# Substitutions in an antibody Fv against Bacillus spore coat protein CotP

Target sequence (CotP): MDLVKMRKWLEITNEYKQNDFWTNVLKYKAPEQFFNTNTYTLVYDFYQDEEDNFIIVEMPGVYEEELTIRLLSKTQLLIKGTITPVFPAEMEVLRERYYGEIERIIQLPEATESHLLQIQLLNGLLHISYPRQVGTIAFNKGL

Starting Fv sequence: VH: EVQLQQSGPELVQPGASVKISCKTSGYNATYIVVHWVKQSHGKSLEWIGGIKMDRGTVSYKQSFKDKATLTVDKSSSTAYMELNSLTSEDSAVYYCATKRDGYWGQGTLVTVSA VL: DILLTQSPAILSVSPGERVSFSCRASQSVDFFLHWFQQRINGSPRLLIEYAVLLASGIPSRFSGSGSGTDFTLTINSVESEDIADYYCQQRDNFRFTFGSGTKLEIK

Predicted structure:
């Protein structure tokens, strides 16, 4: 980390402390993230209703065949894939998008099994849903 | 599937430099990071650094910052590692490797003879 | 920096025995811990990724477990072809870290 650049970022942040917009821009442009932009952090939201859990993951430019979704445990979900450009690299004039490997392990607030996951990629968003846990003990045939 | 083909073995004198190549090919090889790893005499693996193939962005292990220089030739999809000021301690097998699916090159033996 | 400590340095077992390899991380790496096999004169070969996922083409006698700081590679019934060095690896963003390795020998 360059201490001079760090101090410059701190000075800018102090001038705009009470401005949520500028604070969010500085988070995106933080010196460490700027110099280490060879990685991409997937972001997601989690929702529940009475019956289901829903996870919405930003997934820009990822094709289904490039996407891997696997449970590492009952509450740990691995998502990985590759973002590739639409146009050949020779046509590039400016690039601000990330291209390359992406991965994240998502902590699930409620356990699930692989066969219960419903997955759809639509409009650059990955939709994952699974049923709320029903705390029912099943008996073999009503004995 | 990414394939990694490394250049052949090198016999060099102390104080010289050597440049090792790693040609990448296969699906989506343009946007991967190629990592370089040192293995001395069948000993443990030591990470040297990595380079993003599309832009040449590099990261080095601190102990190798002054020893190794990583570059990329995008037109040939080839990553390079140059080792400078060679000593007998630099004699090792050097691998290139990828994060995606754990692919490794065949290794390049560098022998620094006294 | 994250340190990966593998133990023991050498395991000597008879064919058919169950064997376990240990890897400890100096801080939590979640599930970002991978296992490799390296036979004499060979390049490393991926066995287990993300601590628990068996890599494609790897025999089912291999398995991985753990998360956070403590990880285990297990061979359920050792075969003669399993004579090799075994390494754990942590990958975080743009960096790799390797353990020192465990050598598997057959008695």
């Amino acid at each position: 980390m360059d201490l001079v650049k760090m101090r410059k970022w701190l000075e800018i942040t102090n001038e705009y402390k009470q401005n949520d917009f500028w604070t969010n821009v500085l988070k995106y442009k933080a010196p460490e993230q700027f110099f280490n932009t060879n990685t991409y952090t997937l972001v997601y939201d989690f929702y529940q209703d009475e019956e289901d859990n829903f996870i919405i993951v930003e997934m820009p430019g990822v094709y289904e065949e490039e996407l891997t979704i696997r449970l590492l445990s009952k509450t740990q979900l691995l998502i990985k894939g590759t973002i590739t450009p639409v146009f050949p690299a020779e046509m590039e004039v400016l690039r601000e998008r990330y291209y390359g490997e992406i991965e994240r392990i998502i902590q699930l607030p409620e356990a699930t099994e692989s066969h219960l996951l419903q997955i759809q990629l639509l409009n650059g968003l990955l939709h994952i849903s699974y049923p709320r846990q029903v705390g029912t003990i099943a008996f073999n045939k009503g004995l | 599937e990414v394939q990694l083909q490394q250049s052949g073995p090198e016999l060099v004198q102390p104080g010289a430099s050597v440049k090792i190549s790693c040609k990448t090919s296969g699906y989506n090889a343009t946007y991967i990071v190629v990592h370089w790893v040192k293995q001395s005499h069948g000993k443990s693996l030591e990470w040297i650094g990595g380079i993003k193939m599309d832009r040449g962005t590099v990261s080095y292990k601190q102990s190798f910052k002054d020893k190794a220089t990583l570059t990329v030739d995008k037109s040939s999809s080839t990553a390079y590692m140059e080792l400078n000021s060679l000593t007998s301690e630099d004699s090792a097998v050097y691998y290139c490797a990828t994060k995606r699916d754990g692919y490794w090159g065949q290794g390049t033996l560098v022998t620094v003879s006294a | 920096d994250i340190l990966l400590t593998q133990s023991p340095a050498i395991l000597s077992v008879s064919p058919g025995e169950r064997v376990s390899f240990s890897c400890r991380a100096s801080q939590s790496v979640d599930f970002f811990l991978h296992w490799f096999q390296q036979r004499i004169n060979g390049s490393p070969r991926l066995l287990i990724e993300y601590a628990v996922l068996l890599a494609s083409g790897i025999p089912s006698r291999f398995s991985g477990s753990g998360s956070g700081t403590d990880f285990t590679l297990t061979i359920n019934s050792v075969e003669s072809e399993d004579i090799a060095d075994y390494y754990c690896q942590q990958r975080d963003n743009f960096r790799f870290t390797f353990g020192s390795g465990t050598k598997l020998e057959i008695k």

The site centred on CotP strands carrying a hydrophobic patch (Leu72, Leu78, Ile105) beside a charged group (Lys80, Glu101, Glu103). The light chain (LC) covered the patch, while the heavy chain (HC) reached from the two glutamates to Glu66 and the Arg95–Tyr99 loop.

Antibody residues are prefixed HC or LC, and unprefixed residues belong to CotP. Numbering is sequential along each chain. Each step was compared with the parent sequence, the best design up to that point. All structures and binding outcomes were predicted by computation, and none was measured.

## Step 1: HC Val33Thr/Lys52Asp

HC Val33 in CDR-H1 had no stable target contact, whereas HC Lys52 in CDR-H2 hydrogen-bonded to the Tyr99 backbone. The double substitution ranked higher and became the parent sequence. HC Thr33 grazed Glu101, HC Asp52 made no lasting contact, and HC Arg55 stopped packing against Arg95. These contacts did not explain the gain, and neither substitution could be credited alone.

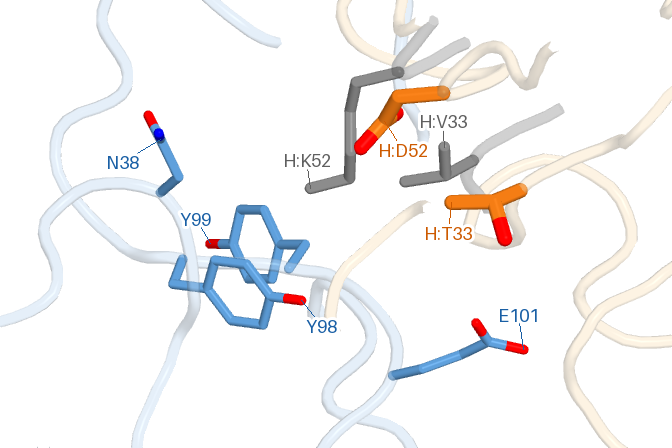
HC Val33Thr/Lys52Asp near Tyr98, Tyr99 and Glu101, with old side chains gray, new ones orange and target residues blue. Each close-up shows one of several predicted models, with close polar atoms joined by dashes; the text follows the consensus of the predictions, so the two can differ.

## Step 2: LC Phe94Tyr

A hydroxyl was added to LC Phe94, a CDR-L3 residue in marginal contact with Asn38. The ranking hardly moved, and the parent sequence was kept. LC Tyr94 only brushed Glu32, suggesting that neither ring contributed much.

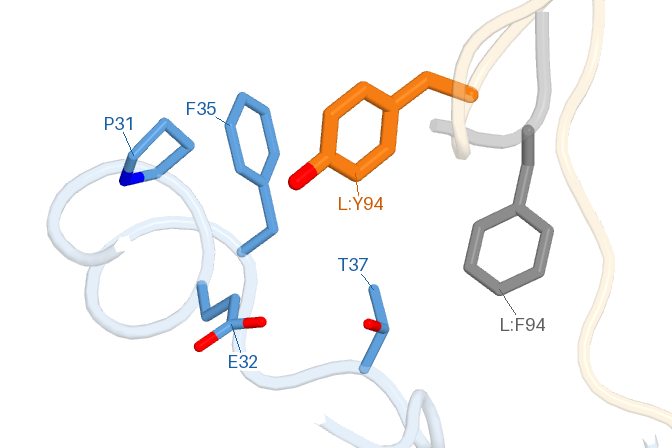
LC Phe94Tyr near Glu32, Phe35 and Thr37, with the old binder overlaid on the new pose.

## Step 3: LC Phe31Thr

Threonine replaced LC Phe31 in CDR-L1, whose ring rested against Leu72 and Gln76. The modelled interaction got weaker, and the substitution was dropped. LC Thr31 scarcely reached Leu72, Gln76 and Ile105. Losing the ring's packing without a local replacement probably outweighed the contacts gained by LC Tyr50 with Glu103 and LC Phe94 with Asn38.

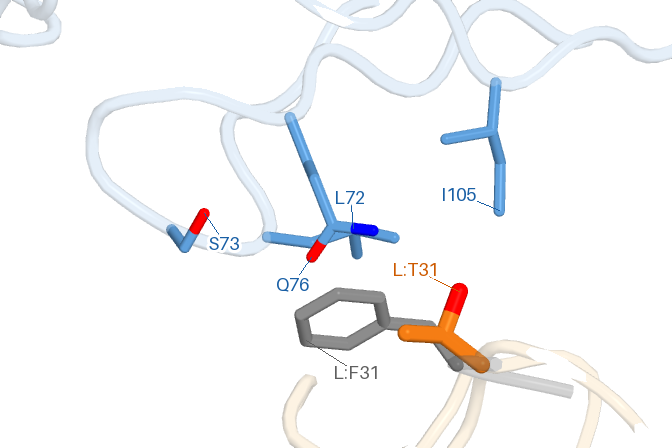
LC Phe31Thr with Leu72, Gln76 and Ile105.

## Step 4: HC Asn28Ser/LC Val52Trp

HC Asn28 in CDR-H1 lay against Thr84, and LC Val52 in CDR-L2 against Leu72. With serine and tryptophan in their places, the design ranked far lower and was discarded. No reliable pose emerged. The bulky indole may have crowded Leu72, but its effect could not be separated from that of the serine.

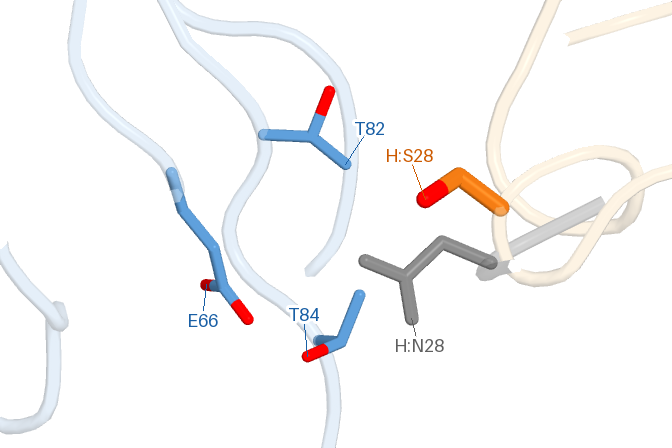
HC Asn28Ser with Glu66, Thr82 and Thr84.

## Step 5: LC Phe31Arg/Tyr50Lys

Basic residues replaced two aromatics. LC Phe31 had contacted Leu72 and Gln76, while LC Tyr50 in CDR-L2 had covered Leu72, Leu78 and Lys80 and hydrogen-bonded to Glu103. The modelled interaction became far weaker, so the parent sequence stood. The variant could not be placed with confidence, plausibly because positive charges were poorly suited to a leucine patch bordered by Lys80.

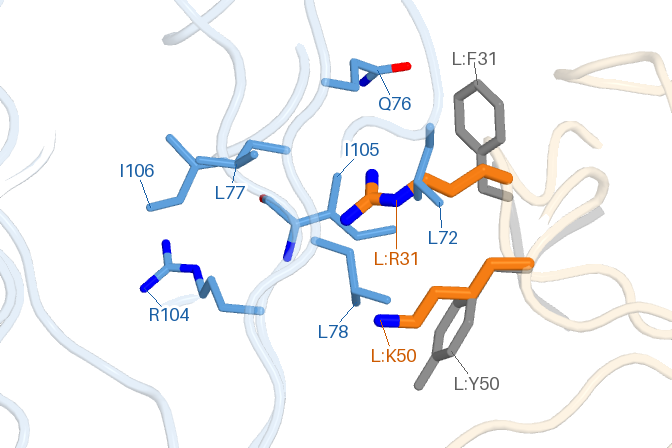
LC Phe31Arg/Tyr50Lys overlaid on the earlier design's pose, near Leu72, Gln76, Leu78 and Ile105.

## Step 6: HC Arg55Gln/LC Phe31Ser

HC Arg55 in CDR-H2, close to the like-charged Arg95, became glutamine, and LC Phe31, against Leu72 and Gln76, became serine. The pair ranked level with the parent sequence and was not adopted. HC Gln55 lightly touched Arg95, LC Ser31 hydrogen-bonded to Gln76, and HC Ile32 gained contact with Glu101. The hydrogen bond, which LC Thr31 had lacked, or relief of charge repulsion may have offset the missing ring.

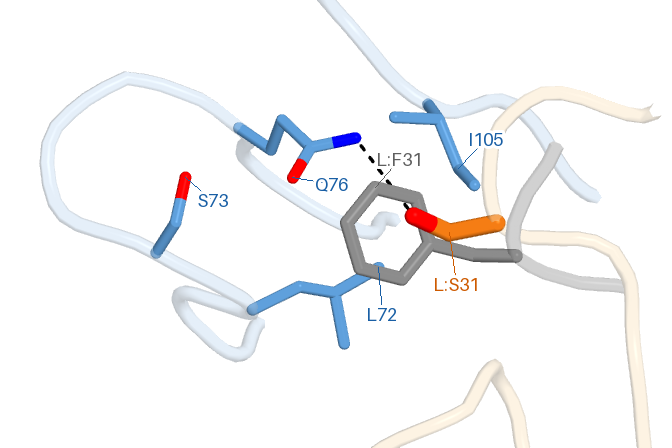
LC Phe31Ser with Leu72, Ser73 and Gln76.

## Step 7: LC Leu53Tyr

LC Leu53 in CDR-L2 sat against Arg70 and Leu72. Tyrosine here ranked much lower and was rejected. The model gave no dependable pose from which to read contacts, but the longer, rigid side chain may not have fitted where leucine had.

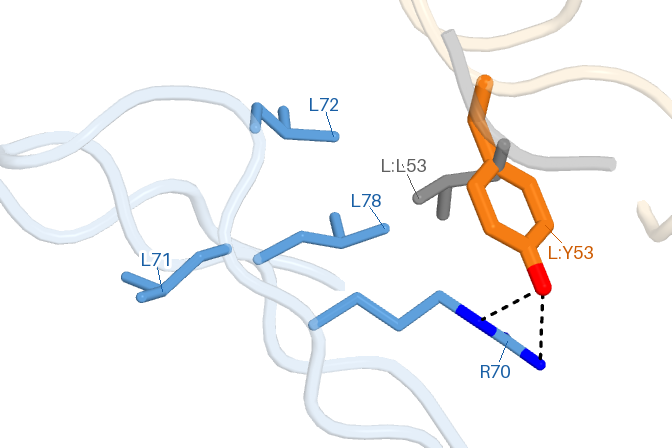
LC Leu53Tyr with Arg70, Leu72 and Leu78.

## Step 8: HC Arg100Leu

Leucine replaced HC Arg100 in CDR-H3. The arginine had formed a salt bridge with Glu66 and a hydrogen bond to Thr82, and had met Glu101 through packing and a backbone hydrogen bond. The modelled interaction got stronger, and the substitution was carried forward.

HC Leu100 packed against Glu101 and Glu103 and made a backbone hydrogen bond with Lys80. HC Thr33 now engaged Glu101 through packing and hydrogen bonds, including a backbone bond. A closer fit to the strands apparently outweighed the losses, which included the HC Lys99 salt bridge to Glu103 and the HC Tyr27 contact with Glu66.

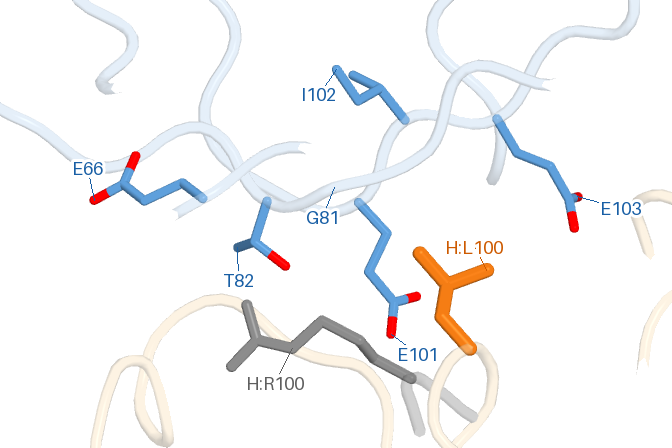
HC Arg100Leu with Glu66, Thr82, Glu101 and Glu103.

## Step 9: LC Tyr50Arg

LC Tyr50, which lay across Leu72, Leu78, Lys80 and Glu103 and hydrogen-bonded to the last, was changed to arginine. The variant ranked far below the parent sequence and was set aside. Its pose was uncertain. Although arginine could in principle pair with Glu103, a positive charge beside Lys80 and the leucines was probably unfavorable, consistent with the lysine variant in step 5.

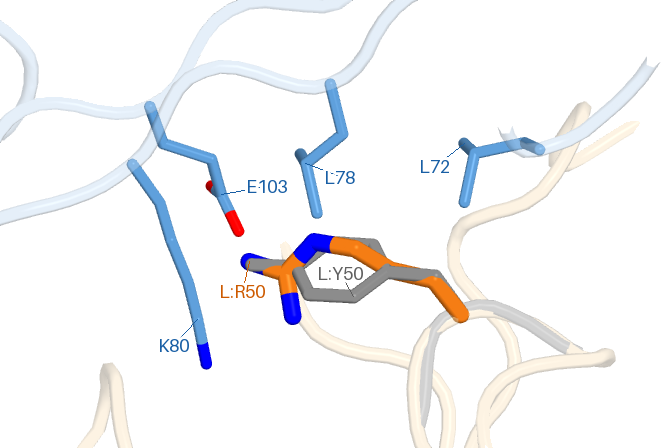
LC Tyr50Arg overlaid on the earlier design's pose, near Leu72, Leu78, Lys80 and Glu103.

## Step 10: HC Thr57Asn/LC Phe94Leu

HC Thr57 in CDR-H2 had no persistent partner on the target, and LC Phe94 leaned on Asn38. Substituting asparagine and leucine left the modelled interaction essentially unchanged, and neither was retained. Neither new residue held a target contact, which suggested that packing against Asn38 was dispensable.

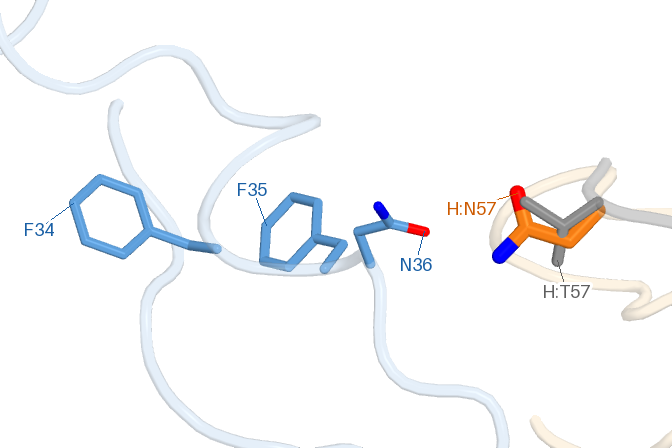
HC Thr57Asn with Phe34, Phe35 and Asn36.

## Step 11: HC Arg55Leu/LC Asn93Arg

HC Arg55, still near Arg95, hydrogen-bonded to the Tyr99 backbone, and LC Asn93 in CDR-L3 hydrogen-bonded to Thr39. Their replacement by leucine and arginine gave a similar rank, leaving the parent sequence in place. HC Leu55 skimmed Arg95, LC Arg93 packed against Thr39, and HC Tyr27 regained Glu66. Reduced repulsion and added packing may have balanced the lost hydrogen bonds.

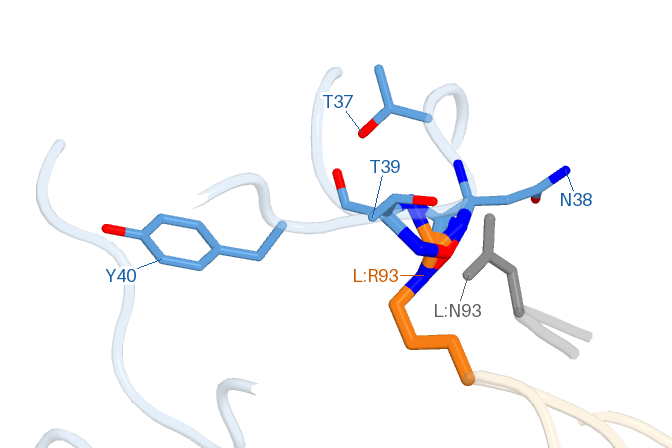
LC Asn93Arg with Asn38, Thr39 and Tyr40.

## Step 12: HC Asn28Gly/Lys99Arg

Glycine replaced HC Asn28, which contacted Thr84, and arginine replaced HC Lys99 in CDR-H3, which rested against Glu101. This design ranked higher and became the parent sequence.

HC Arg99 formed salt bridges with Glu101 and Glu103. HC Gly28 only grazed Thr84, but HC Tyr27 gained a hydrogen bond to that residue and packing against Glu66, and HC Leu100 added packing against Lys80. The broad guanidinium group may have suited the paired glutamates, and glycine may have let CDR-H1 settle, but the contributions were not isolated.

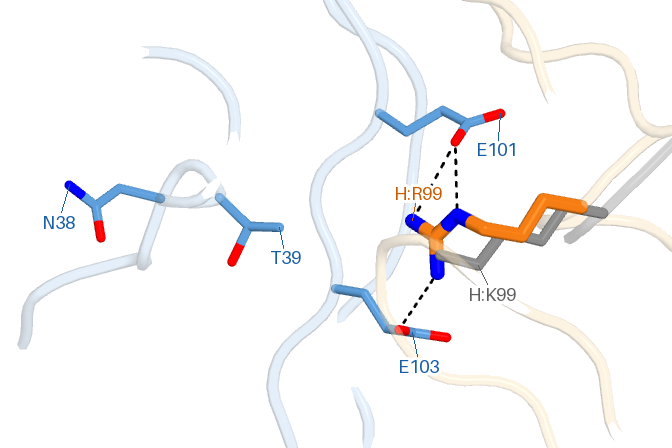
HC Lys99Arg with Thr39, Glu101 and Glu103.

## Step 13: LC Phe94Tyr

Tyrosine was tried again at LC Phe94, which now lay against Asn36 and Thr37. No appreciable change in the modelled interaction followed, and phenylalanine stayed. LC Tyr94 kept only the Thr37 contact, again pointing to a tolerant position.

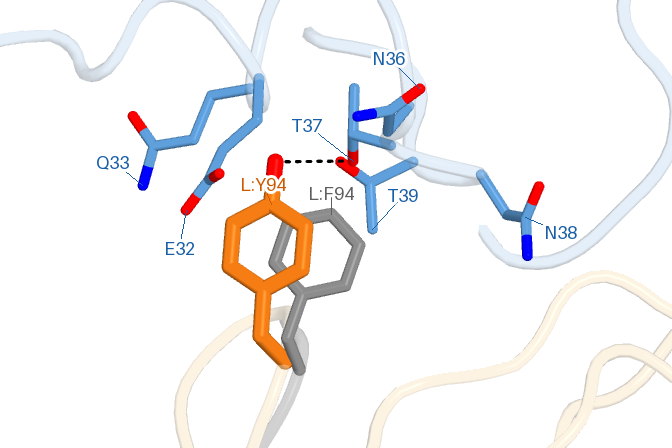
LC Phe94Tyr with Asn36, Thr37 and Asn38.

## Step 14: HC Leu100Val/LC Tyr50Ile

HC Leu100 contacted Lys80, Gly81, Glu101 and Glu103, with a backbone hydrogen bond to Lys80. LC Tyr50 spanned Leu72, Leu78, Lys80 and its hydrogen-bond partner Glu103. Exchanging them for valine and isoleucine weakened the modelled interaction, and the pair was dropped.

HC Val100 reached only Glu101, and LC Ile50 kept the leucines and Lys80 but lost Glu103. Glu101 also lost its hydrogen bonds with HC Thr33 and its salt bridge with HC Arg99. New contacts from HC Tyr27 to the Thr82 backbone and LC Phe31 to Ile105 evidently did not compensate. Either shorter side chain could have been responsible.

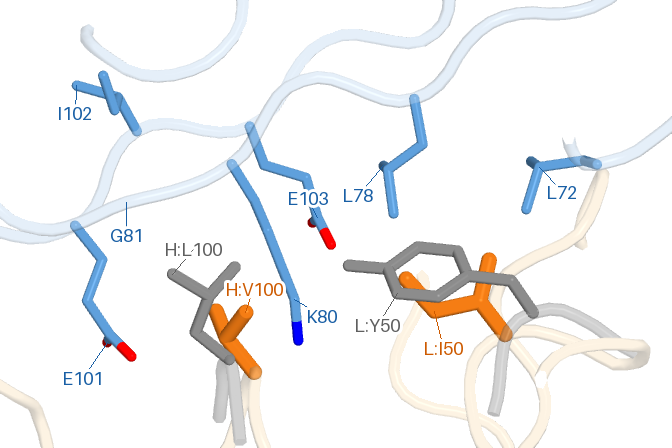
HC Leu100Val/LC Tyr50Ile with Leu72, Leu78, Lys80, Glu101 and Glu103.

## Step 15: LC Asn93Ala

LC Asn93, which both packed against and hydrogen-bonded to Thr39, was trimmed to alanine. The variant ranked about equal to the parent sequence and was not taken forward. LC Ala93 preserved the packing alone, implying that the hydrogen bond added little.

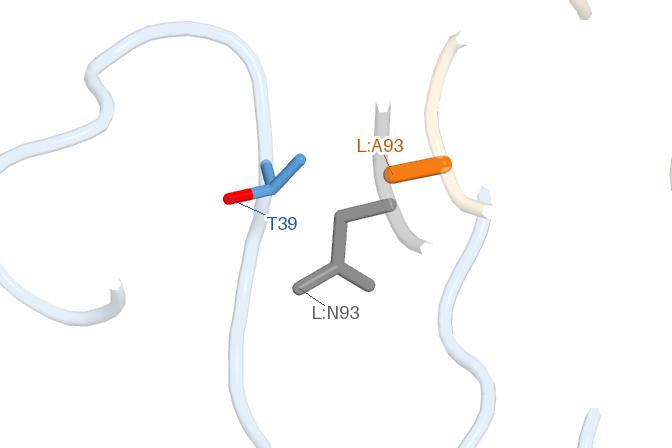
LC Asn93Ala with Thr39.

## Step 16: HC Leu100Trp

Tryptophan replaced HC Leu100 among Lys80, Gly81, Glu101 and Glu103. The design ranked lower, so leucine was kept. HC Trp100 touched the same residues, and HC Arg99 gained packing against Glu101, but the backbone hydrogen bond with Lys80 disappeared. The larger ring may have pushed the loop backbone out of bonding position.

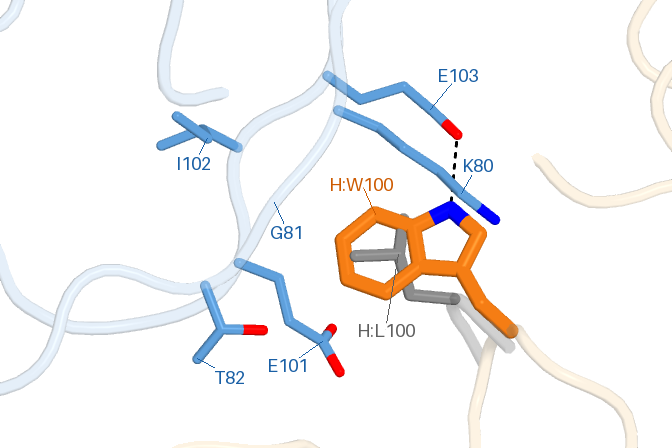
HC Leu100Trp with Lys80, Gly81, Glu101 and Glu103.

## Step 17: LC Tyr50Leu

Leucine was substituted for LC Tyr50, which linked Leu72 and Leu78 with Lys80 and Glu103. The modelled interaction got weaker, and the parent sequence was retained. LC Leu50 contacted only Leu78, while LC Phe32 lost its packing against Glu103 and LC Asn93 against Thr39. Hydrophobicity alone seemed insufficient without tyrosine's flat ring and its hydrogen bond to Glu103.

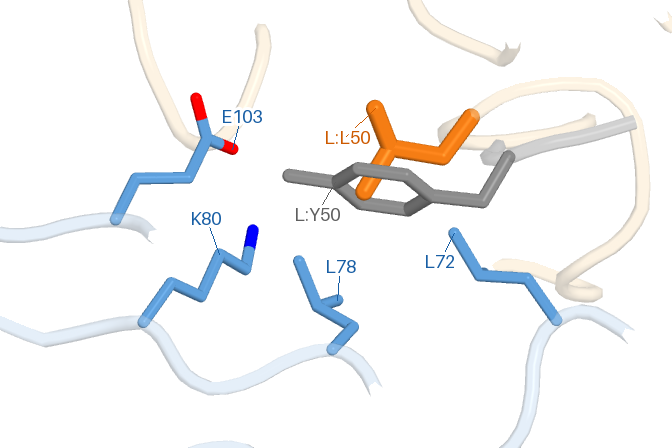
LC Tyr50Leu with Leu72, Leu78, Lys80 and Glu103.

## HC Asn28Gly/Val33Thr/Lys52Asp/Lys99Arg/Arg100Leu

The best design combined the substitutions from steps 1, 8 and 12 with an unchanged LC. It ranked far higher than the starting Fv, and its interface was predicted with moderate confidence.

Final Fv sequence: VH: EVQLQQSGPELVQPGASVKISCKTSGYGATYITVHWVKQSHGKSLEWIGGIDMDRGTVSYKQSFKDKATLTVDKSSSTAYMELNSLTSEDSAVYYCATRLDGYWGQGTLVTVSA VL: DILLTQSPAILSVSPGERVSFSCRASQSVDFFLHWFQQRINGSPRLLIEYAVLLASGIPSRFSGSGSGTDFTLTINSVESEDIADYYCQQRDNFRFTFGSGTKLEIK

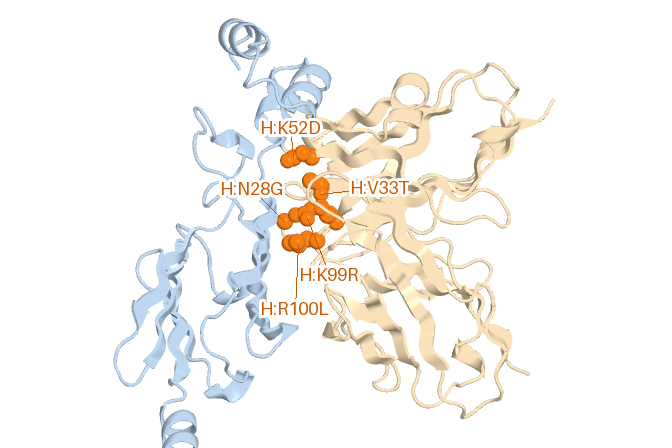
The whole final complex, with CotP pale blue, the Fv pale orange and side chains that differ from the start as orange spheres.

## What the predictions favored against CotP

At the charged part of the site, the predictions favored a medium-sized aliphatic residue flanked by polar partners for the glutamates. HC Leu100 outranked both arginine and tryptophan in single substitutions. HC Arg99 bridged Glu101 and Glu103, and HC Thr33 hydrogen-bonded to Glu101, although each arrived with a second substitution. HC Asp101 and LC Glu49 paired with Lys80, and HC Tyr27 and HC Tyr31 covered Thr84, but these positions were never varied.

Over the Leu72 patch, the predictions favored keeping LC Tyr50, with its ring on the leucines and its hydroxyl toward Glu103, alongside aliphatic LC Leu53. LC Phe31 was preferred to threonine, though serine was tolerated together with HC Arg55Gln. HC positions 55 and 57 and LC positions 93 and 94 accepted the substitutions tried without net benefit.

The predictions argued most strongly against positive charge at LC position 50, tyrosine at LC position 53 and, less certainly, tryptophan at LC position 52. Aliphatic replacements for LC Tyr50 and tryptophan in place of HC Leu100 were also disfavored.